# Recognizing a mixed polar and apolar site on an IS110-like transposase domain

A surface that mixes hydrophobic side chains, charges and exposed backbone poses a problem of compensation: a binder gains by covering apolar groups, but must replace the hydrogen bonds of any polar group it strips of water. Here such a surface belonged to a transposase IS110-like N-terminal domain-containing protein from Mycobacteriales, and its partner was an 89-residue minibinder.

Target sequence: MAWTLGIDVAVRAEHQATLARDGATVWRGRKFWTRPADLERLWADLDLPDPAELTVVVEPTRNAWIVLAEWFRRHGARVAMVPQIR

Starting binder: SRARYRRYRRFVDRAIEVLRERRRELRADPDSVPDLLERLAREFGVEAEIDYDPEQQNISVMFAGASPEEQRLENALVLAAWRIVIFKQ

In silico complex, binder last:
Amino acid sequence: MAWTLGIDVAVRAEHQATLARDGATVWRGRKFWTRPADLERLWADLDLPDPAELTVVVEPTRNAWIVLAEWFRRHGARVAMVPQIR
Amino acid sequence: SRARYRRYRRFVDRAIEVLRERRRELRADPDSVPDLLERLAREFGVEAEIDYDPEQQNISVMFAGASPEEQRLENALVLAAWRIVIFKQ
């Protein structure tokens, strides 16, 4: 079972997340800030049985993606970067 | 250039030391981090734009005209600042 959390990283707005399971969207449009309280709430709402089955996919925008990547890696997820769409 | 990279790396190393030394004060007032680090950058001849976003609780770093190697220095400082000032570990 493979989980994917796609994060659209924002600069001056909330990020948006989409959760997929085995390629099928479970939910989308989840807004959150980089701040620790928002990340903890997002993590709790994911409620995944095995964090190692989660791949977090980020599009790099400025520096915020590096903090998000580190946070999710510390929680056991894999993190992949997607090149910015031209 | 190698000389510019080494100068920027020295700035980053010193910036991280300063953040650790003053972490209690900066954790109480993260808005003060940009001015502190920009003043330090000027002492090293580093042209940096450093910002704190209170909604994101994130410190951002941008070096003017950064090469890919210098962008890795930006990221290192961003991550260190987040760990020391924001995440508090």

All structures and effects on binding came from computed models of the complex, and none was measured. Each candidate was made from, and compared with, the best design so far, called the reference. Edits always refer to the binder.

## The periphery and the loop leading into strand 2

The first candidate carried K88P, at a loop lysine near the binder's C terminus that had no steady target contact. The edit was predicted to be harmless. Proline found no partner either, so the lost charge and stiffer backbone probably mattered little. The starting design remained the reference.

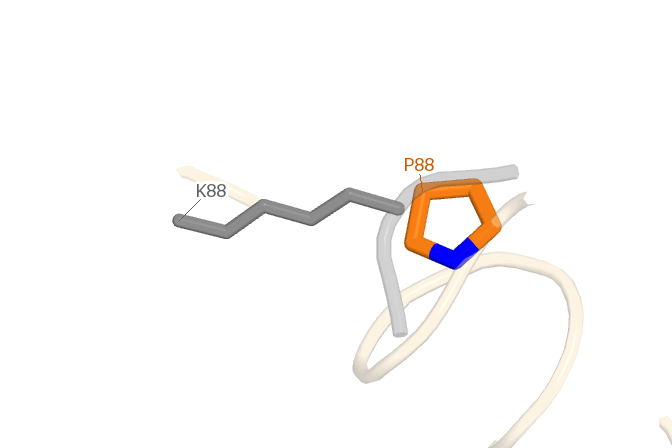
K88P, with no target residue near enough to draw; close-ups show the old side chain in gray, the new one in orange and any target residues in blue. Here and below, any dashes link polar atoms that lie close in one sampled model; only those that persist from model to model count as bonds in the text.

Q56V replaced a loop glutamine that hydrogen-bonded to the backbone of target A13 and T34 and to the side chains of H15 and T34. It also lay against target W33 and T34 and shared a main-chain hydrogen bond with R35. Predicted affinity was far lower, and the complex could not be modelled with confidence. Valine has neither glutamine's reach nor its amide, and presumably could not sustain this network.

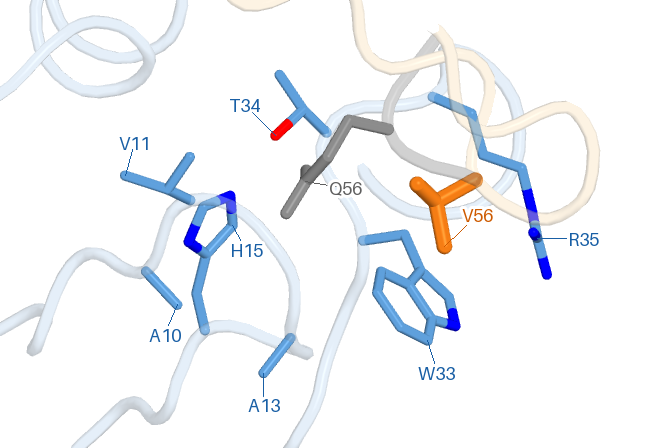
Q56V among target A13, H15, W33, T34 and R35.

P30K changed a proline in helix 2 that made no lasting contact with the target. Predicted affinity was about the same. Lysine likewise stayed clear of the interface, which probably explains the indifference.

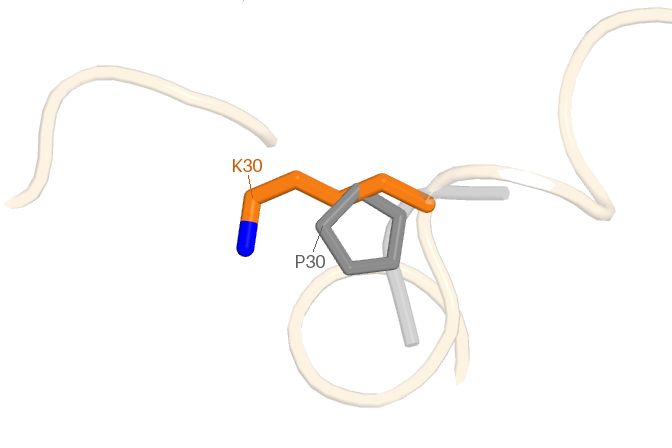
P30K, with no target residue close enough to show.

In strand 2, Q57R replaced a glutamine that rested against target R35. This candidate was a poorer predicted binder. Its placement on the target was uncertain, but repulsion between neighboring arginines is a plausible cause.

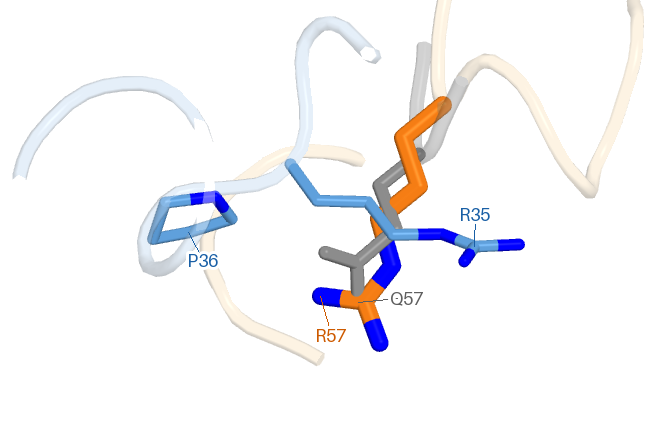
Q57R beside target R35 and P36.

## Strand 1, helix 3 and the interface loop

D51Q exchanged an acid for an amide in strand 1, where aspartate formed a salt bridge with target R62. The candidate was expected to bind about as well as the reference. The bridge disappeared, as did the packing of binder S60 against target N63. Exposed ion pairs often yield little because water solvates the separate charges well, and that may have applied here.

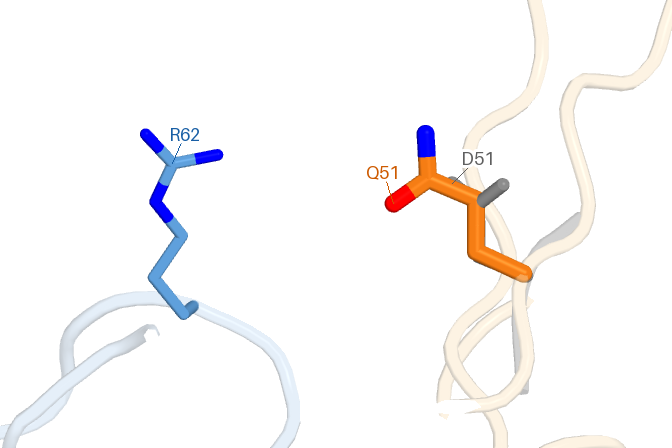
D51Q with target R62.

R83D reversed a charge on helix 3, where arginine paired with target E70 but also lay near the positive target R74. The edit was predicted to be harmful. No reliable arrangement of the complex emerged; aspartate may have repelled target E70, and it is also a poor helix former.

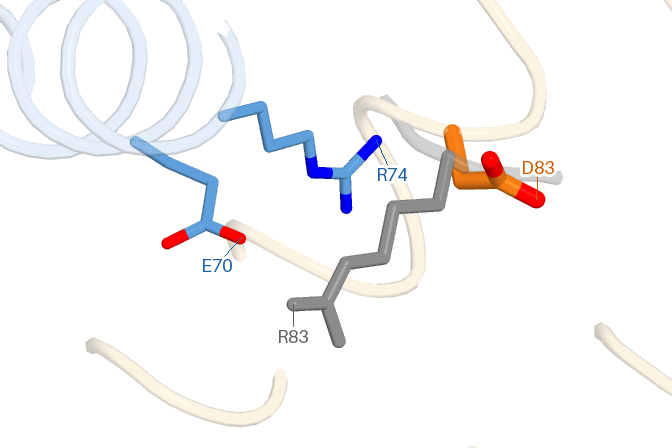
R83D near target E70 and R74.

W82R replaced the adjacent tryptophan, whose ring lay against target V67 and W71. Predicted affinity hardly changed, and the edit was not kept. Arginine still touched target V67 and added a hydrogen bond to the backbone of T34. Binder Q57 now met target P36, while binder N75 and L79 took over from V78 against target I66. These adjustments may have offset the loss of the ring.

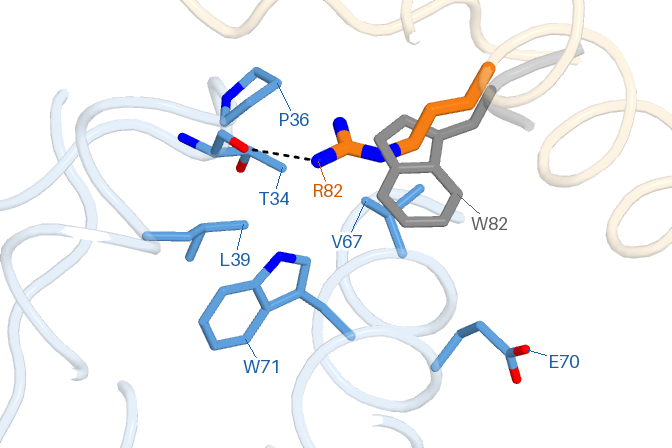
W82R with target T34, P36, V67 and W71.

Q56Y returned to the loop glutamine that bonded to target A13, H15, T34 and R35. The candidate was expected to be a weaker binder, and its bound geometry was unresolved. Tyrosine can form hydrogen bonds, but like valine it probably could not reproduce the amide's arrangement of donor and acceptor.

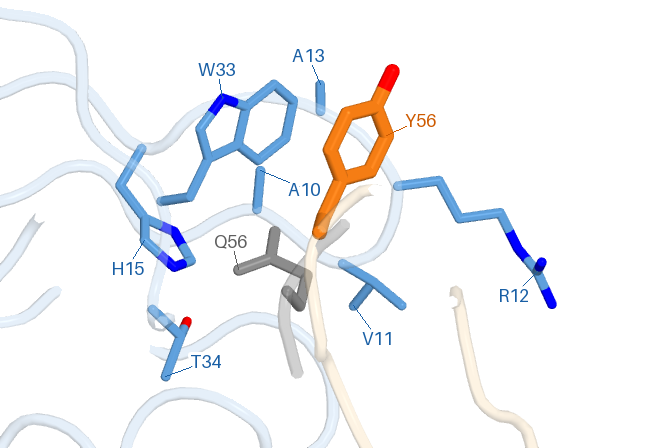
Q56Y amid target A13, H15, W33 and T34.

W82K put lysine in place of the tryptophan covering target V67 and W71. This was a far poorer predicted binder, with no dependable model of the complex. Charge alone could not explain the result, since arginine had been tolerated. Lysine lacks the flat, extended group that tryptophan and arginine share, which may be what this patch required.

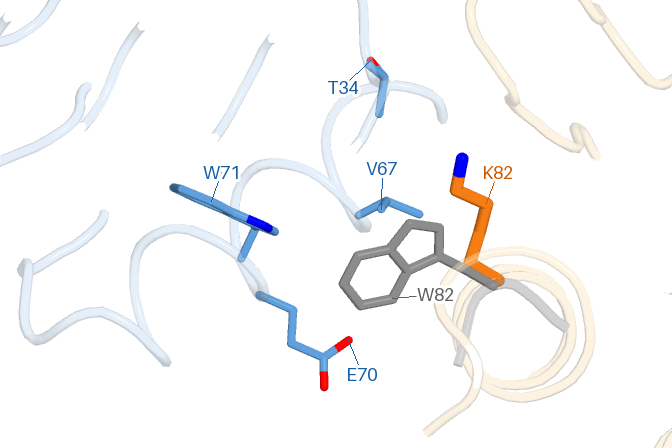
W82K with target T34, V67, E70 and W71.

## Helix 3 and strand 2

L79F enlarged a helix 3 leucine that leaned on target E70. Predicted affinity was lower. The new contacts could not be assigned reliably, though a rigid aromatic ring may have fitted poorly between the helices.

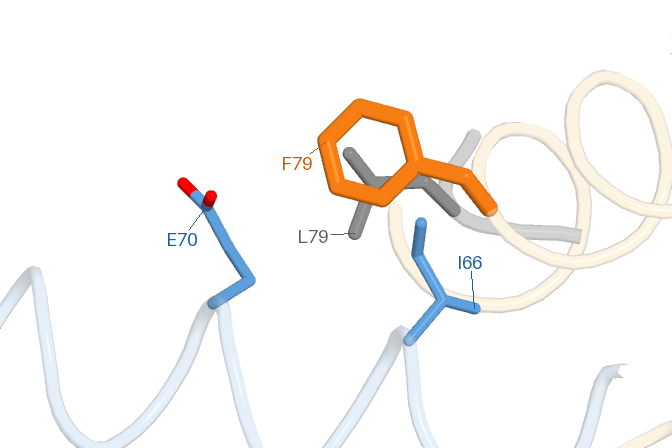
L79F beside target I66 and E70.

L79R gave the same position, next to target E70, a positive charge. The edit was predicted to be harmful, and the binder had no well-defined placement. A nearby acid evidently did not guarantee a useful salt bridge. Together, the two edits suggested a preference for a compact aliphatic side chain.

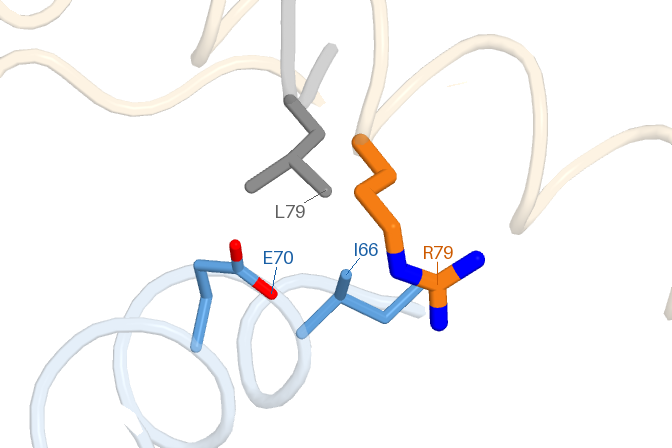
L79R beside target I66 and E70.

Q57N shortened the strand 2 glutamine lying against target R35 by one methylene. The candidate was expected to be a much weaker binder. With no trustworthy structure, the cause was unclear, but asparagine has less reach and favors strands less. Since arginine had also lowered predicted affinity, glutamine's combination of length and neutrality seemed to matter.

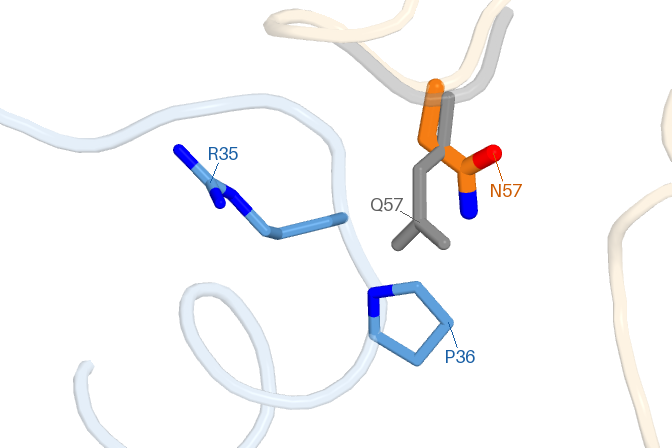
Q57N near target R35 and P36.

R83P replaced the arginine near target E70 and R74 with proline. The result was a poorer predicted binder whose orientation remained in doubt. Proline lacks a backbone NH and may have distorted the end of helix 3.

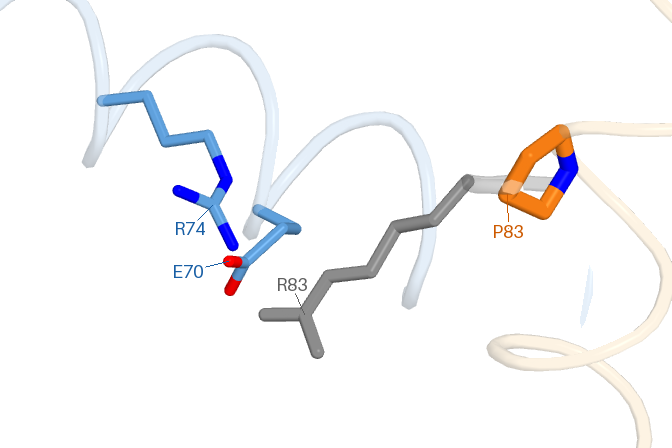
R83P with target E70 and R74.

In strand 2, M62E substituted an acid for a methionine that touched target R62. The edit was predicted to be harmless. Glutamate formed no steady contact, even with that arginine; binder Q57 gained contact with target P36, and binder S60 lost its packing against target N63. As with D51Q, contact with target R62 appeared dispensable. The starting design was still the reference.

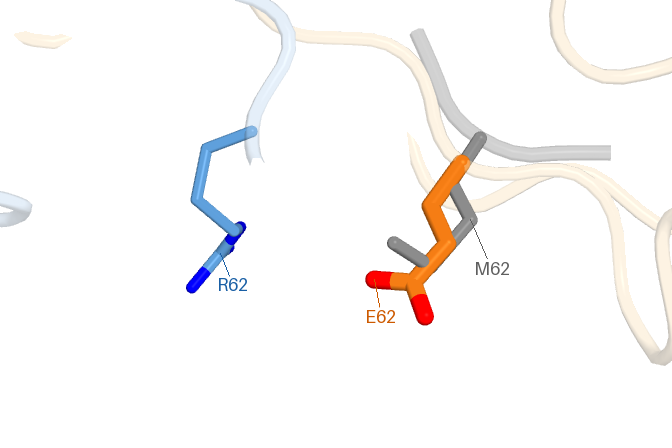
Binder edit M62E beside target R62.

## The end of helix 3 and the following loop

F87E replaced a loop phenylalanine that only grazed target P36, W71 and R74. Predicted affinity was higher, and this candidate became the reference. Glutamate formed a salt bridge with target R74, although binder S60 no longer rested on target N63. The gain probably came from exchanging an underused hydrophobic ring for a complementary charge.

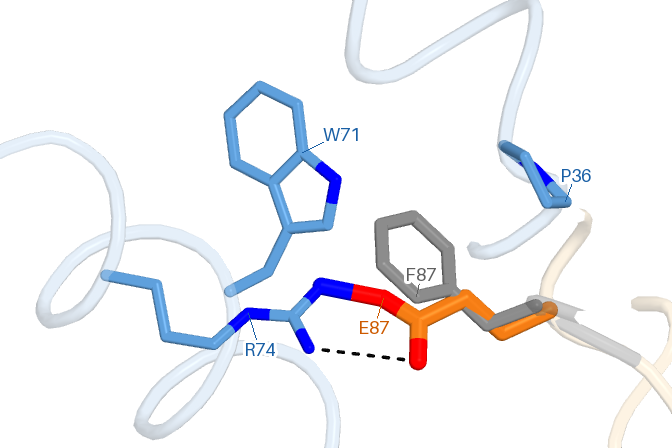
F87E with target P36, W71 and R74.

With binder E87 in place, R83L removed the arginine that packed and paired with target E70 while sitting close to target R74. The edit was predicted to be helpful and was carried forward. Leucine merely brushed target R74. Relief of repulsion may have outweighed the lost salt bridge, and leucine, unlike aspartate or proline, suits a helix. Those earlier edits had been made without E87, however, so the comparison was imperfect.

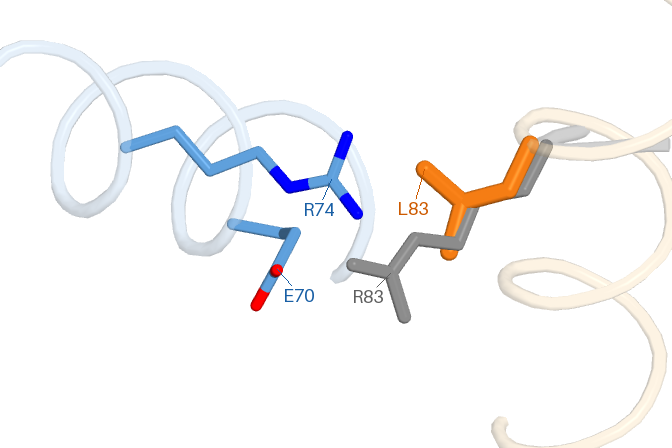
R83L near target E70 and R74.

I86H altered a helix 3 isoleucine that sat against target P36. The candidate was expected to be a weaker binder than the new reference. Histidine held no steady target contact, which suggested that the apolar fit against the proline ring had been useful.

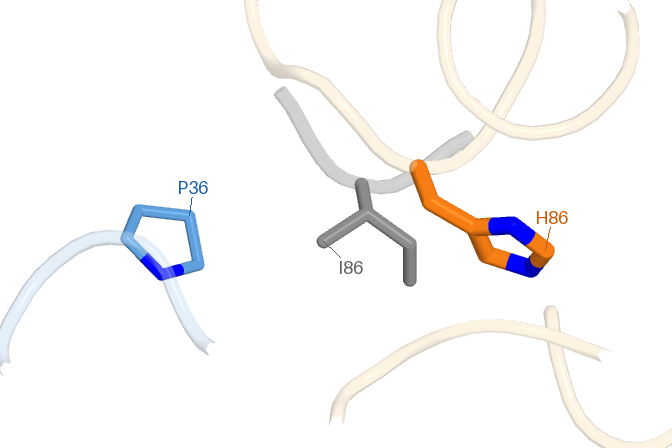
I86H beside target P36.

I86R replaced the same partner of target P36 with a long, charged side chain. Predicted affinity was much lower. Arginine scarcely reached the proline and, like histidine, was probably too polar and differently shaped to stand in for isoleucine, which was retained.

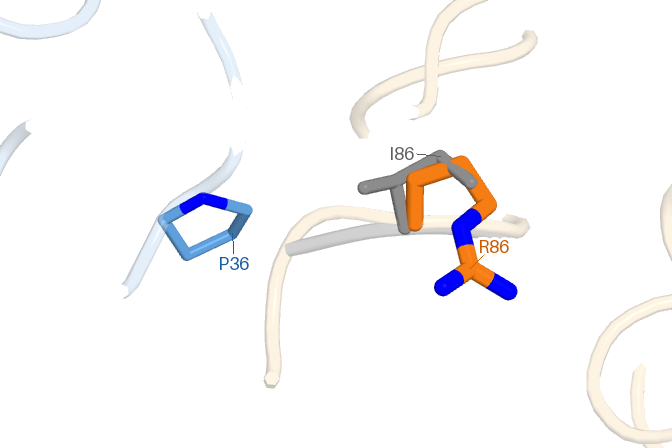
I86R beside target P36.

## Within strand 2

I59Y introduced an aromatic ring where isoleucine had no persistent target contact. This candidate was a better predicted binder and became the reference. Tyrosine made no steady contact either, so direct interactions did not explain the result. Elsewhere, binder L79 gained packing against target V67 and binder W82 against target L39, while binder Q56 lost its packing against target T34. The larger residue may have shifted how helix 3 was presented.

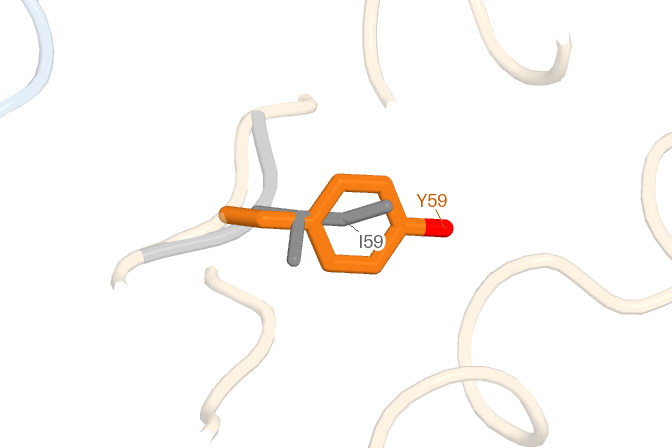
I59Y, with no target residue within drawing distance.

## The interface as a whole

The best design combined F87E, R83L and I59Y. It was expected to be a far stronger binder than the start, and its interface was modelled with confidence.

Final binder: SRARYRRYRRFVDRAIEVLRERRRELRADPDSVPDLLERLAREFGVEAEIDYDPEQQNYSVMFAGASPEEQRLENALVLAAWLIVIEKQ

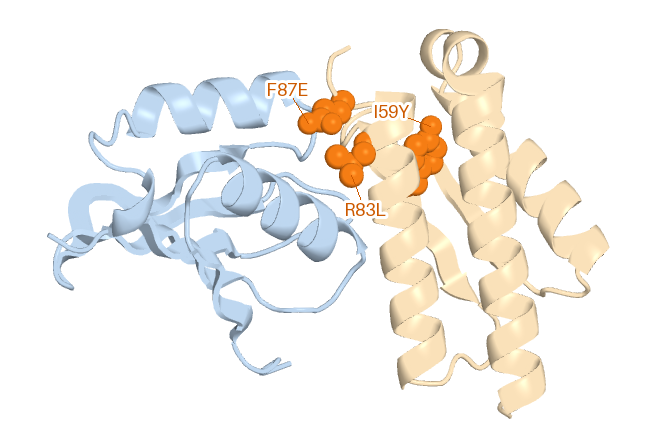
The final complex, with the target in pale blue, the binder in pale orange and side chains that differ from the start as orange spheres.

The predictions favored a polar anchor beside a largely apolar helix face. The anchor needed glutamine at binder position 56, hydrogen-bonded to target A13, H15 and T34, and another at 57, against target R35. On the helix, the preferred residues were leucine at 79 against target I66, V67 and E70, tryptophan at 82 over target P36, L39, V67 and W71, and isoleucine at 86 against target P36. Arginine was tolerated at 82 in the starting design. Near target R74, the models favored an acid at binder position 87 and a neutral, helix-compatible residue at 83. Tyrosine at 59 appeared to help indirectly.

The same predictions argued against replacing either glutamine, and against phenylalanine or arginine at binder position 79, lysine at 82, aspartate or proline at 83, and histidine or arginine at 86. Binder positions 30, 51, 62 and 88 tolerated the edits tried and seemed to carry little of the interface.